Designing a minibinder against Colwellia psychrerythraea acylphosphatase

Target acylphosphatase: MNVSYIAHISGRVQGVYFRASSQQQAIEYSLSGYARNLADGDVEVLLCGDEENIEKMLLWLAHGPEQAKVTEIQHEKVPWQEHHFFSIG

Starting binder: MKVVGKEKRKNYMTFKIEFKDGDLMLLAVPLKDAEKALKALKELEKLRKLTEKKEKGQKIIEEAMERVLRQ

All structures and binding outcomes here were computed, and none was measured.

1. The first candidate changed binder Y to W at position 12, A to L at 28 and K to W at 54. Y12 had touched target I27, A28 target Q23 and the F86 backbone, and K54 target G89. Predicted affinity was much lower than for the starting parent sequence, with no reliable binding geometry. All three side chains grew, so crowding was plausible.

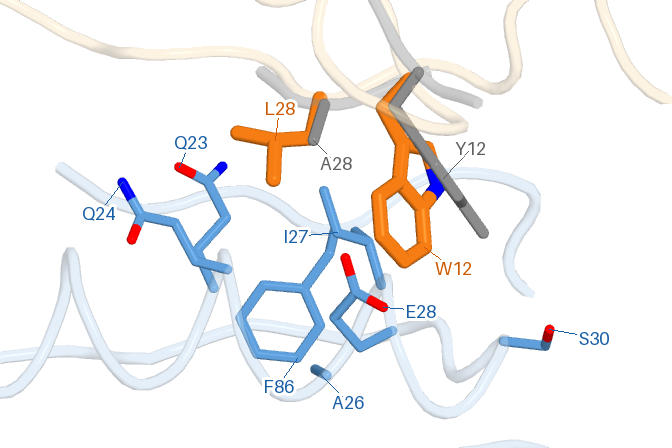
Changes at 12 and 28 overlaid on the parent pose, with old side chains gray, new ones orange, and target residues including Q23, I27 and F86 blue. Dashes in these pictures mark polar contacts in a single prediction; the discussion ignores those that don't recur across predictions.

2. Next came A to Y at position 28, where the binder's third strand paired with target F86, and E to K at 62, whose glutamate had formed a salt bridge with target R36. The pair underperformed badly in silico and could not be placed reliably. Tyrosine may have crowded the strand pairing, or lysine repelled R36.

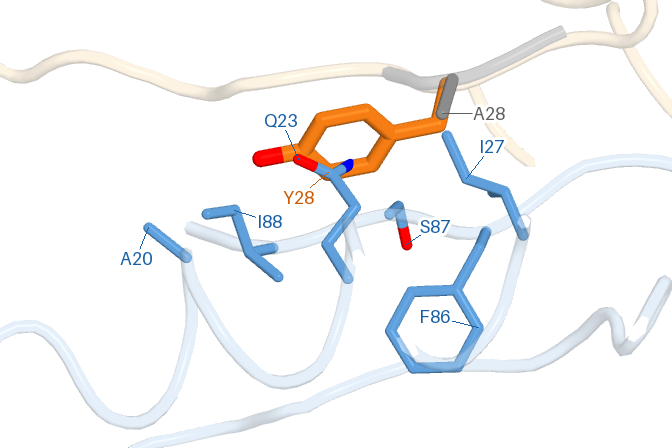
A to Y at 28, overlaid on the parent pose near target Q23, I27 and F86.

3. L to Y at position 26 replaced a leucine lying against target I88, while E to L at 66 replaced a hydrogen-bonding partner of target H83 and H84. Together they were predicted to be deleterious, leaving the binding mode uncertain. Leucine's inability to form side-chain hydrogen bonds may have contributed.

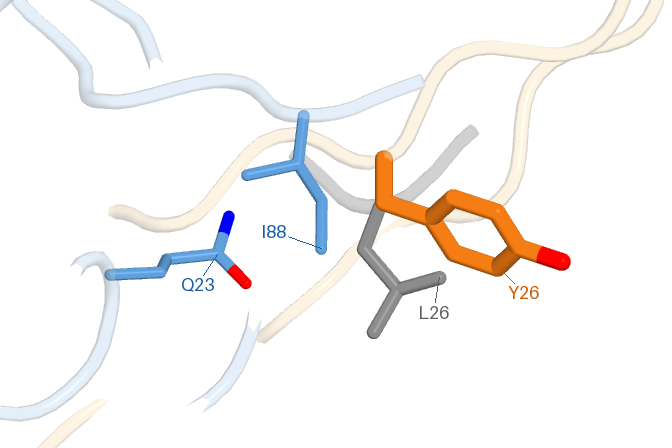
L to Y at 26, with target Q23 and I88.

4. K to P at position 8 altered a first-strand residue with no consistent target contact. It was predicted to be neutral and was not kept. Proline also stayed clear of the target, although binder A28 gained contact with target I27.

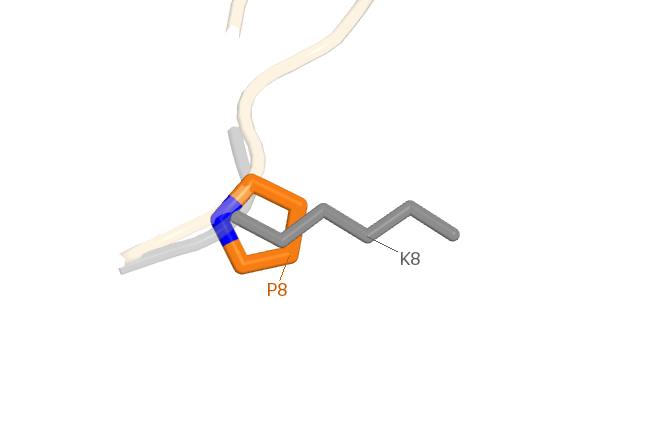
K to P at 8, with no target residue close enough to draw.

5. L to P at position 27 and A to E at 28 replaced third-strand residues touching target F85, Q23 and F86. Predicted affinity fell sharply, and no dependable complex emerged. Proline may have distorted the strand, and glutamate may have buried a charge.

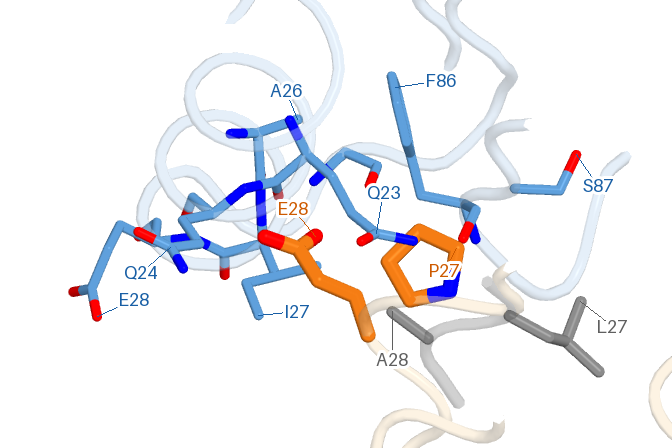
Changes at 27 and 28, overlaid on the parent pose near target Q23, I27 and F86.

6. R to V at position 9 replaced a first-strand arginine that only grazed target Q24. This candidate outperformed the parent sequence in silico and took its place. V9 rested against target I27, as did binder A28, and binder K10 gained a salt bridge to target E28. Valine, nonpolar and well suited to strands, probably complemented the isoleucine better.

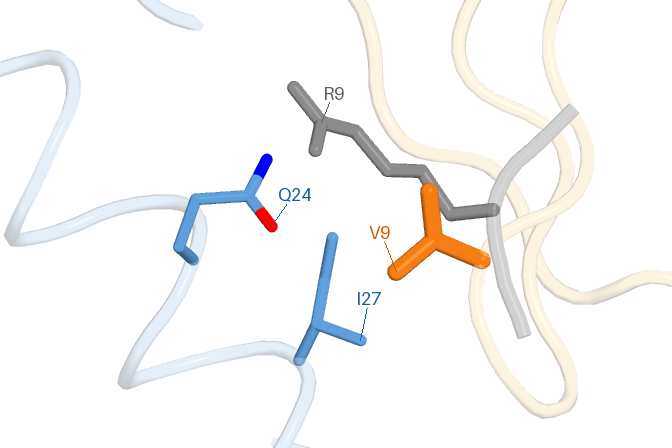
R to V at 9, with target Q24 and I27.

7. T to V at position 14, in the second strand, accompanied M to I at 65, in the second helix. T14 had brushed target I27, and M65 had contacted target F85. Predicted affinity was much higher, and both changes were kept. V14 lightly touched target Q23 and I27, while I65 still met F85. These similar contacts did not explain so large a gain, though either change may have improved hydrophobic fit.

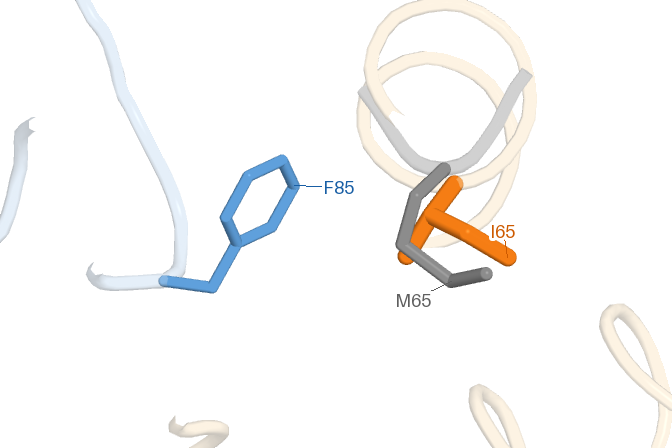
M to I at 65, with target F85.

8. K to Y at position 54 replaced a helical lysine that touched target G89 and lay near the similarly charged target R19. The change was predicted to be strongly deleterious, with no trustworthy placement. Any relief from repulsion was apparently outweighed, perhaps by the ring's poor fit.

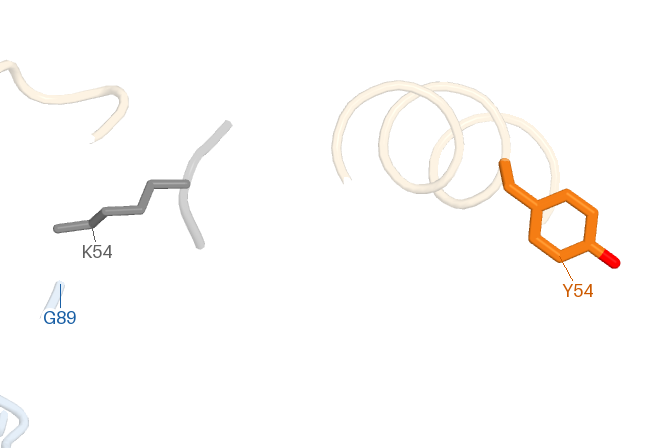
K to Y at 54, overlaid on the parent pose beside target G89.

9. This candidate combined L to F at position 26, L to Q at 27 and L to Y at 69. The leucines had contacted target I88, F85 with S87, and H84, respectively. It underperformed heavily in silico, and its orientation was unresolved. Added bulk or polarity could have spoiled the packing.

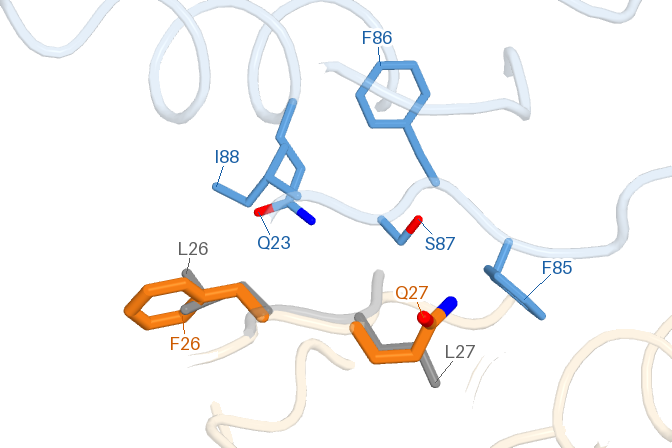
Changes at 26 and 27, overlaid on the parent pose near target F85, S87 and I88.

10. V to T at position 9, A to G at 28 and E to A at 62 altered two partners of target I27 and the partner of target R36. Predicted affinity was far lower, without a credible complex. Lost nonpolar contact, a more flexible strand and the missing salt bridge were all possible causes.

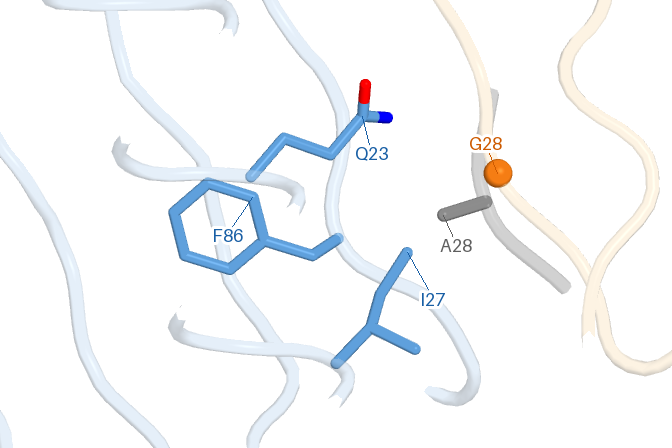
A to G at 28, with target Q23, I27 and F86.

11. K to N at position 10, L to I at 26 and L to R at 69 replaced residues contacting target E28, I88 and H84, respectively. The set was predicted to be highly deleterious, and the new contacts were uncertain. Uncharged asparagine could not preserve the loop's salt bridge, although its effect was not isolated.

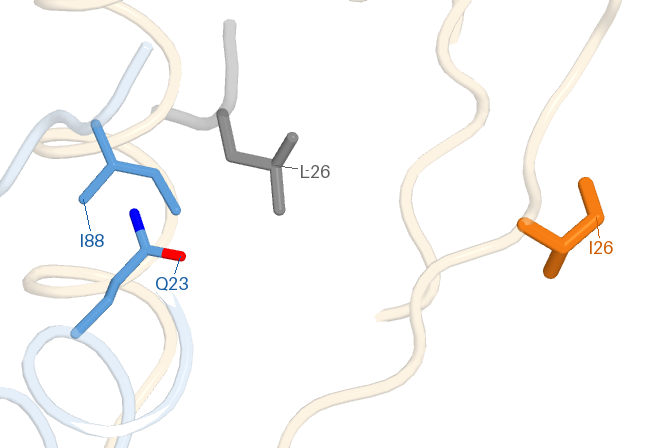
L to I at 26, overlaid on the parent pose near target Q23 and I88.

12. L to V at position 26, K to R at 54 and I to R at 65 altered the partners of target I88, G89 and F85. Computed affinity dropped steeply, with no convincing binding mode. Putting a charge where isoleucine had met the phenyl ring was one plausible cause.

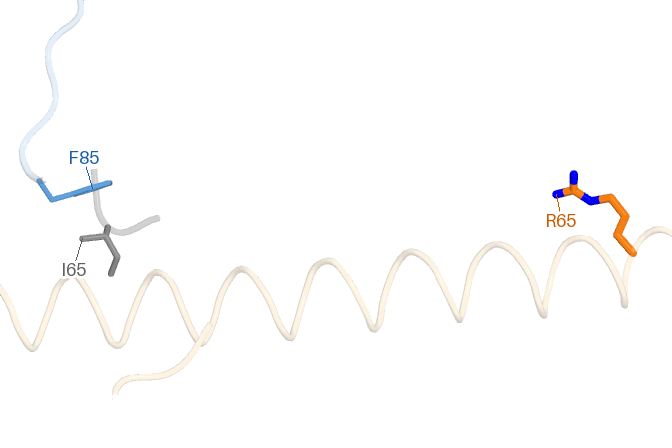
I to R at 65, overlaid on the parent pose beside target F85.

13. D to N at position 33, in the first helix, came with two loop changes, R to M at 48 and T to V at 51. None of the old residues consistently touched the target. The trio was predicted to be beneficial and entered the parent sequence. The new residues also lacked steady contacts, so the interface offered no explanation; an effect on the binder's own fold was possible.

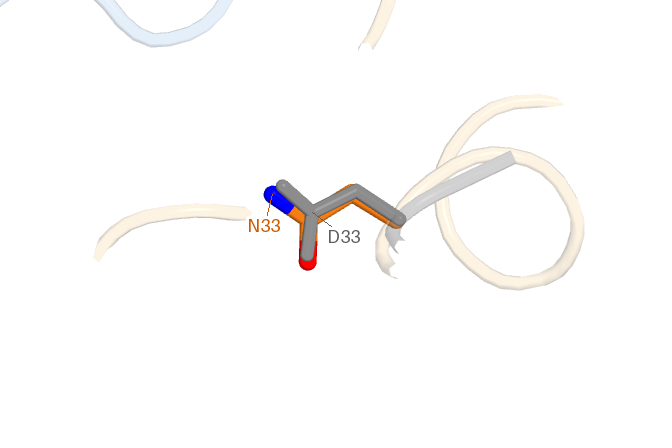
D to N at 33, with no target residue close enough to draw.

14. E to W at position 66 replaced the helical glutamate that hydrogen-bonded to target H83 and H84 and touched F85. It underperformed severely in silico, leaving no reliable arrangement. Like leucine earlier, tryptophan probably could not stand in for the carboxylate's hydrogen bonds.

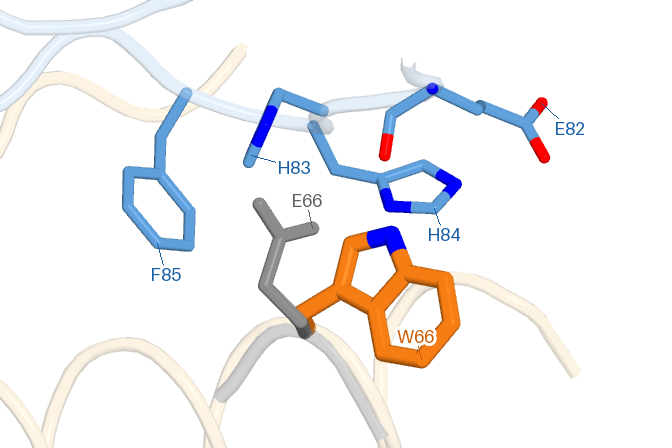
E to W at 66, overlaid on the parent pose near target H83, H84 and F85.

15. E to M at position 62 accompanied L to T at 69. E62 had bonded with target R36 and S87, and L69 had leaned on target H84. Predicted affinity was much lower and the geometry doubtful. As with lysine and alanine at 62, losing the acidic group was a likely but unisolated factor.

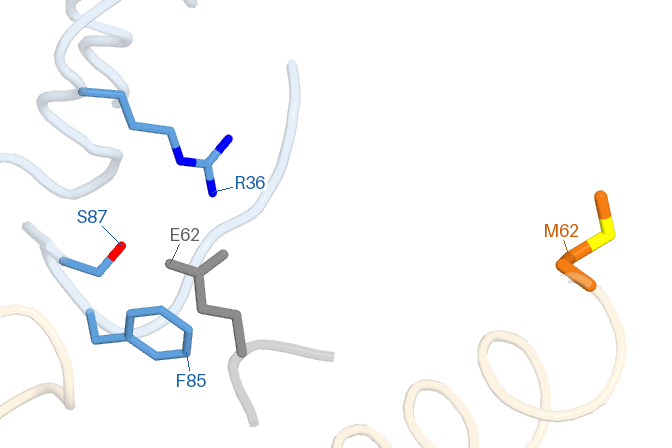
E to M at 62, overlaid on the parent pose near target R36, F85 and S87.

16. L to M at position 26 altered the residue whose backbone bonded to target Q23 and I88. The change was predicted to be neutral, and leucine stayed. Methionine preserved both bonds and the packing against I88, suggesting that a flexible nonpolar chain of similar size was enough.

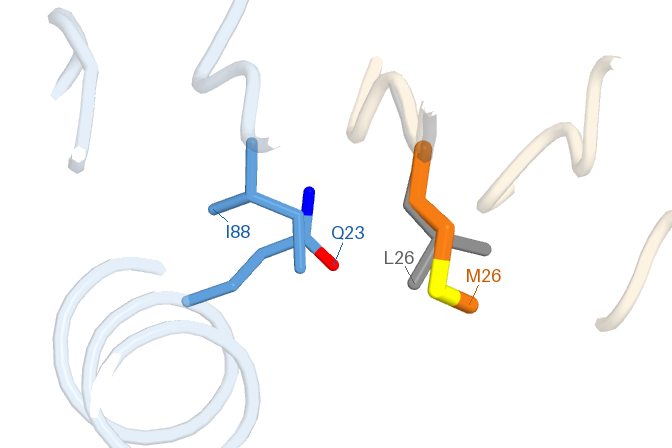
L to M at 26, with target Q23 and I88.

17. V to R at position 9 restored the starting residue where valine had contacted target I27. The reversal greatly underperformed the parent sequence in silico. Arginine lay against target Q24 instead, supporting the inference that covering I27 mattered.

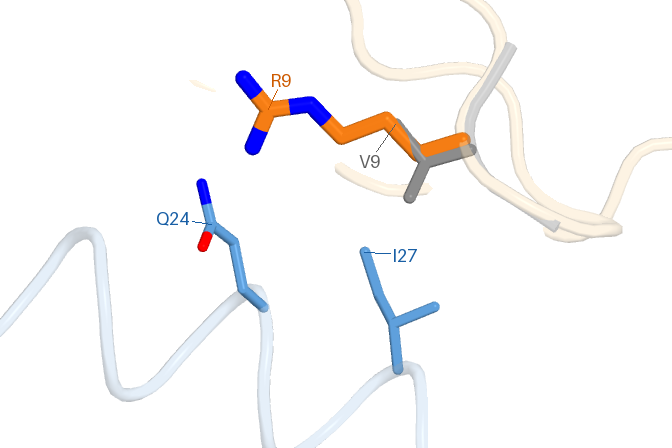
V to R at 9, with target Q24 and I27.

18. Y to I at position 12, E to M at 62 and R to H at 70 replaced partners of target I27, R36 and H84, respectively. They were predicted to be strongly deleterious and gave no dependable placement. The salt bridge was again a suspect, but either other change could have contributed.

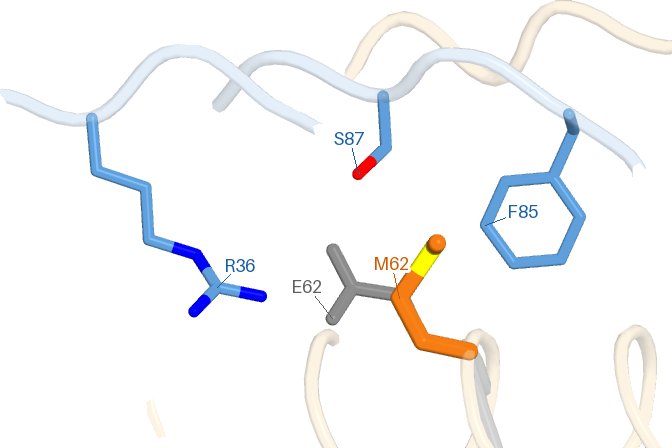
E to M at 62, superimposed on the parent pose with target R36, F85 and S87.

19. M to F at position 25 replaced a third-strand residue that skimmed target I88 and G89. Predicted affinity was far lower. F25 contacted target S87, while binder L27 and E62 lost their packing against it, suggesting that the ring displaced more useful contacts.

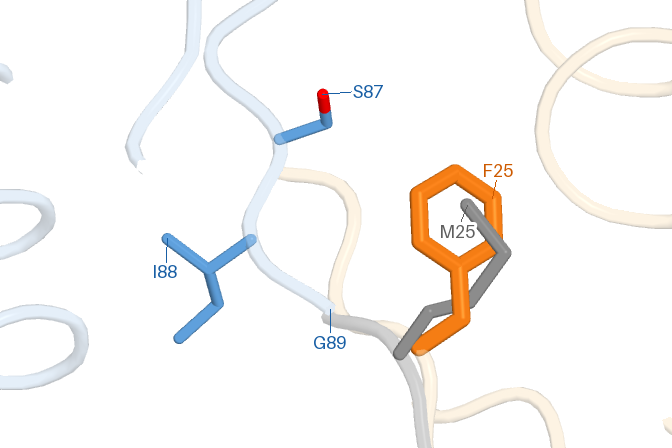
M to F at 25, with target S87, I88 and G89.

Candidate 13 was the best overall, carrying V9, V14, N33, M48, V51 and I65. It far outperformed the starting binder in silico, with a confidently modelled interface.

Final binder: MKVVGKEKVKNYMVFKIEFKDGDLMLLAVPLKNAEKALKALKELEKLMKLVEKKEKGQKIIEEAIERVLRQ

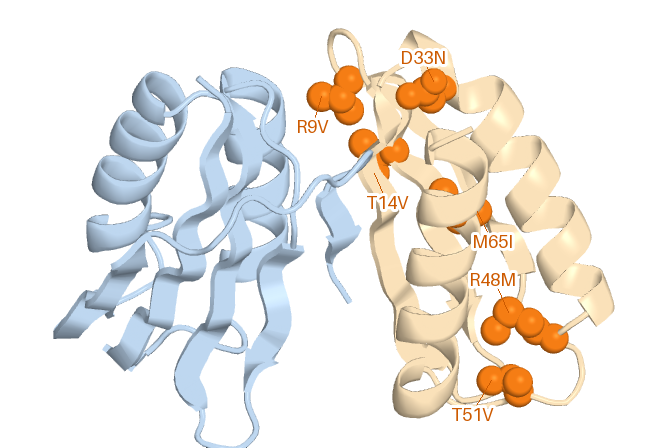
The final complex, with the target pale blue, the binder pale orange and side chains differing from the start as orange spheres.

The predictions favored a binder strand paired with target F86 and I88, with leucine or methionine at position 26, leucine at 27 and a small alanine at 28. Binder V9, Y12 and A28 covered target I27, beside a positive K10 facing target E28. On the helix, the favored pattern was acidic E62 against target R36 and S87, nonpolar I65 against target F85, and hydrogen-bonding E66 against target H83 and H84, with binder L69 and R70 also resting on H84.

Single changes argued against arginine at binder position 9 and the aromatic rings tried at 25, 54 and 66. The predictions also disfavored replacing binder L27, A28, E62 or L69, although that evidence came only from combined changes.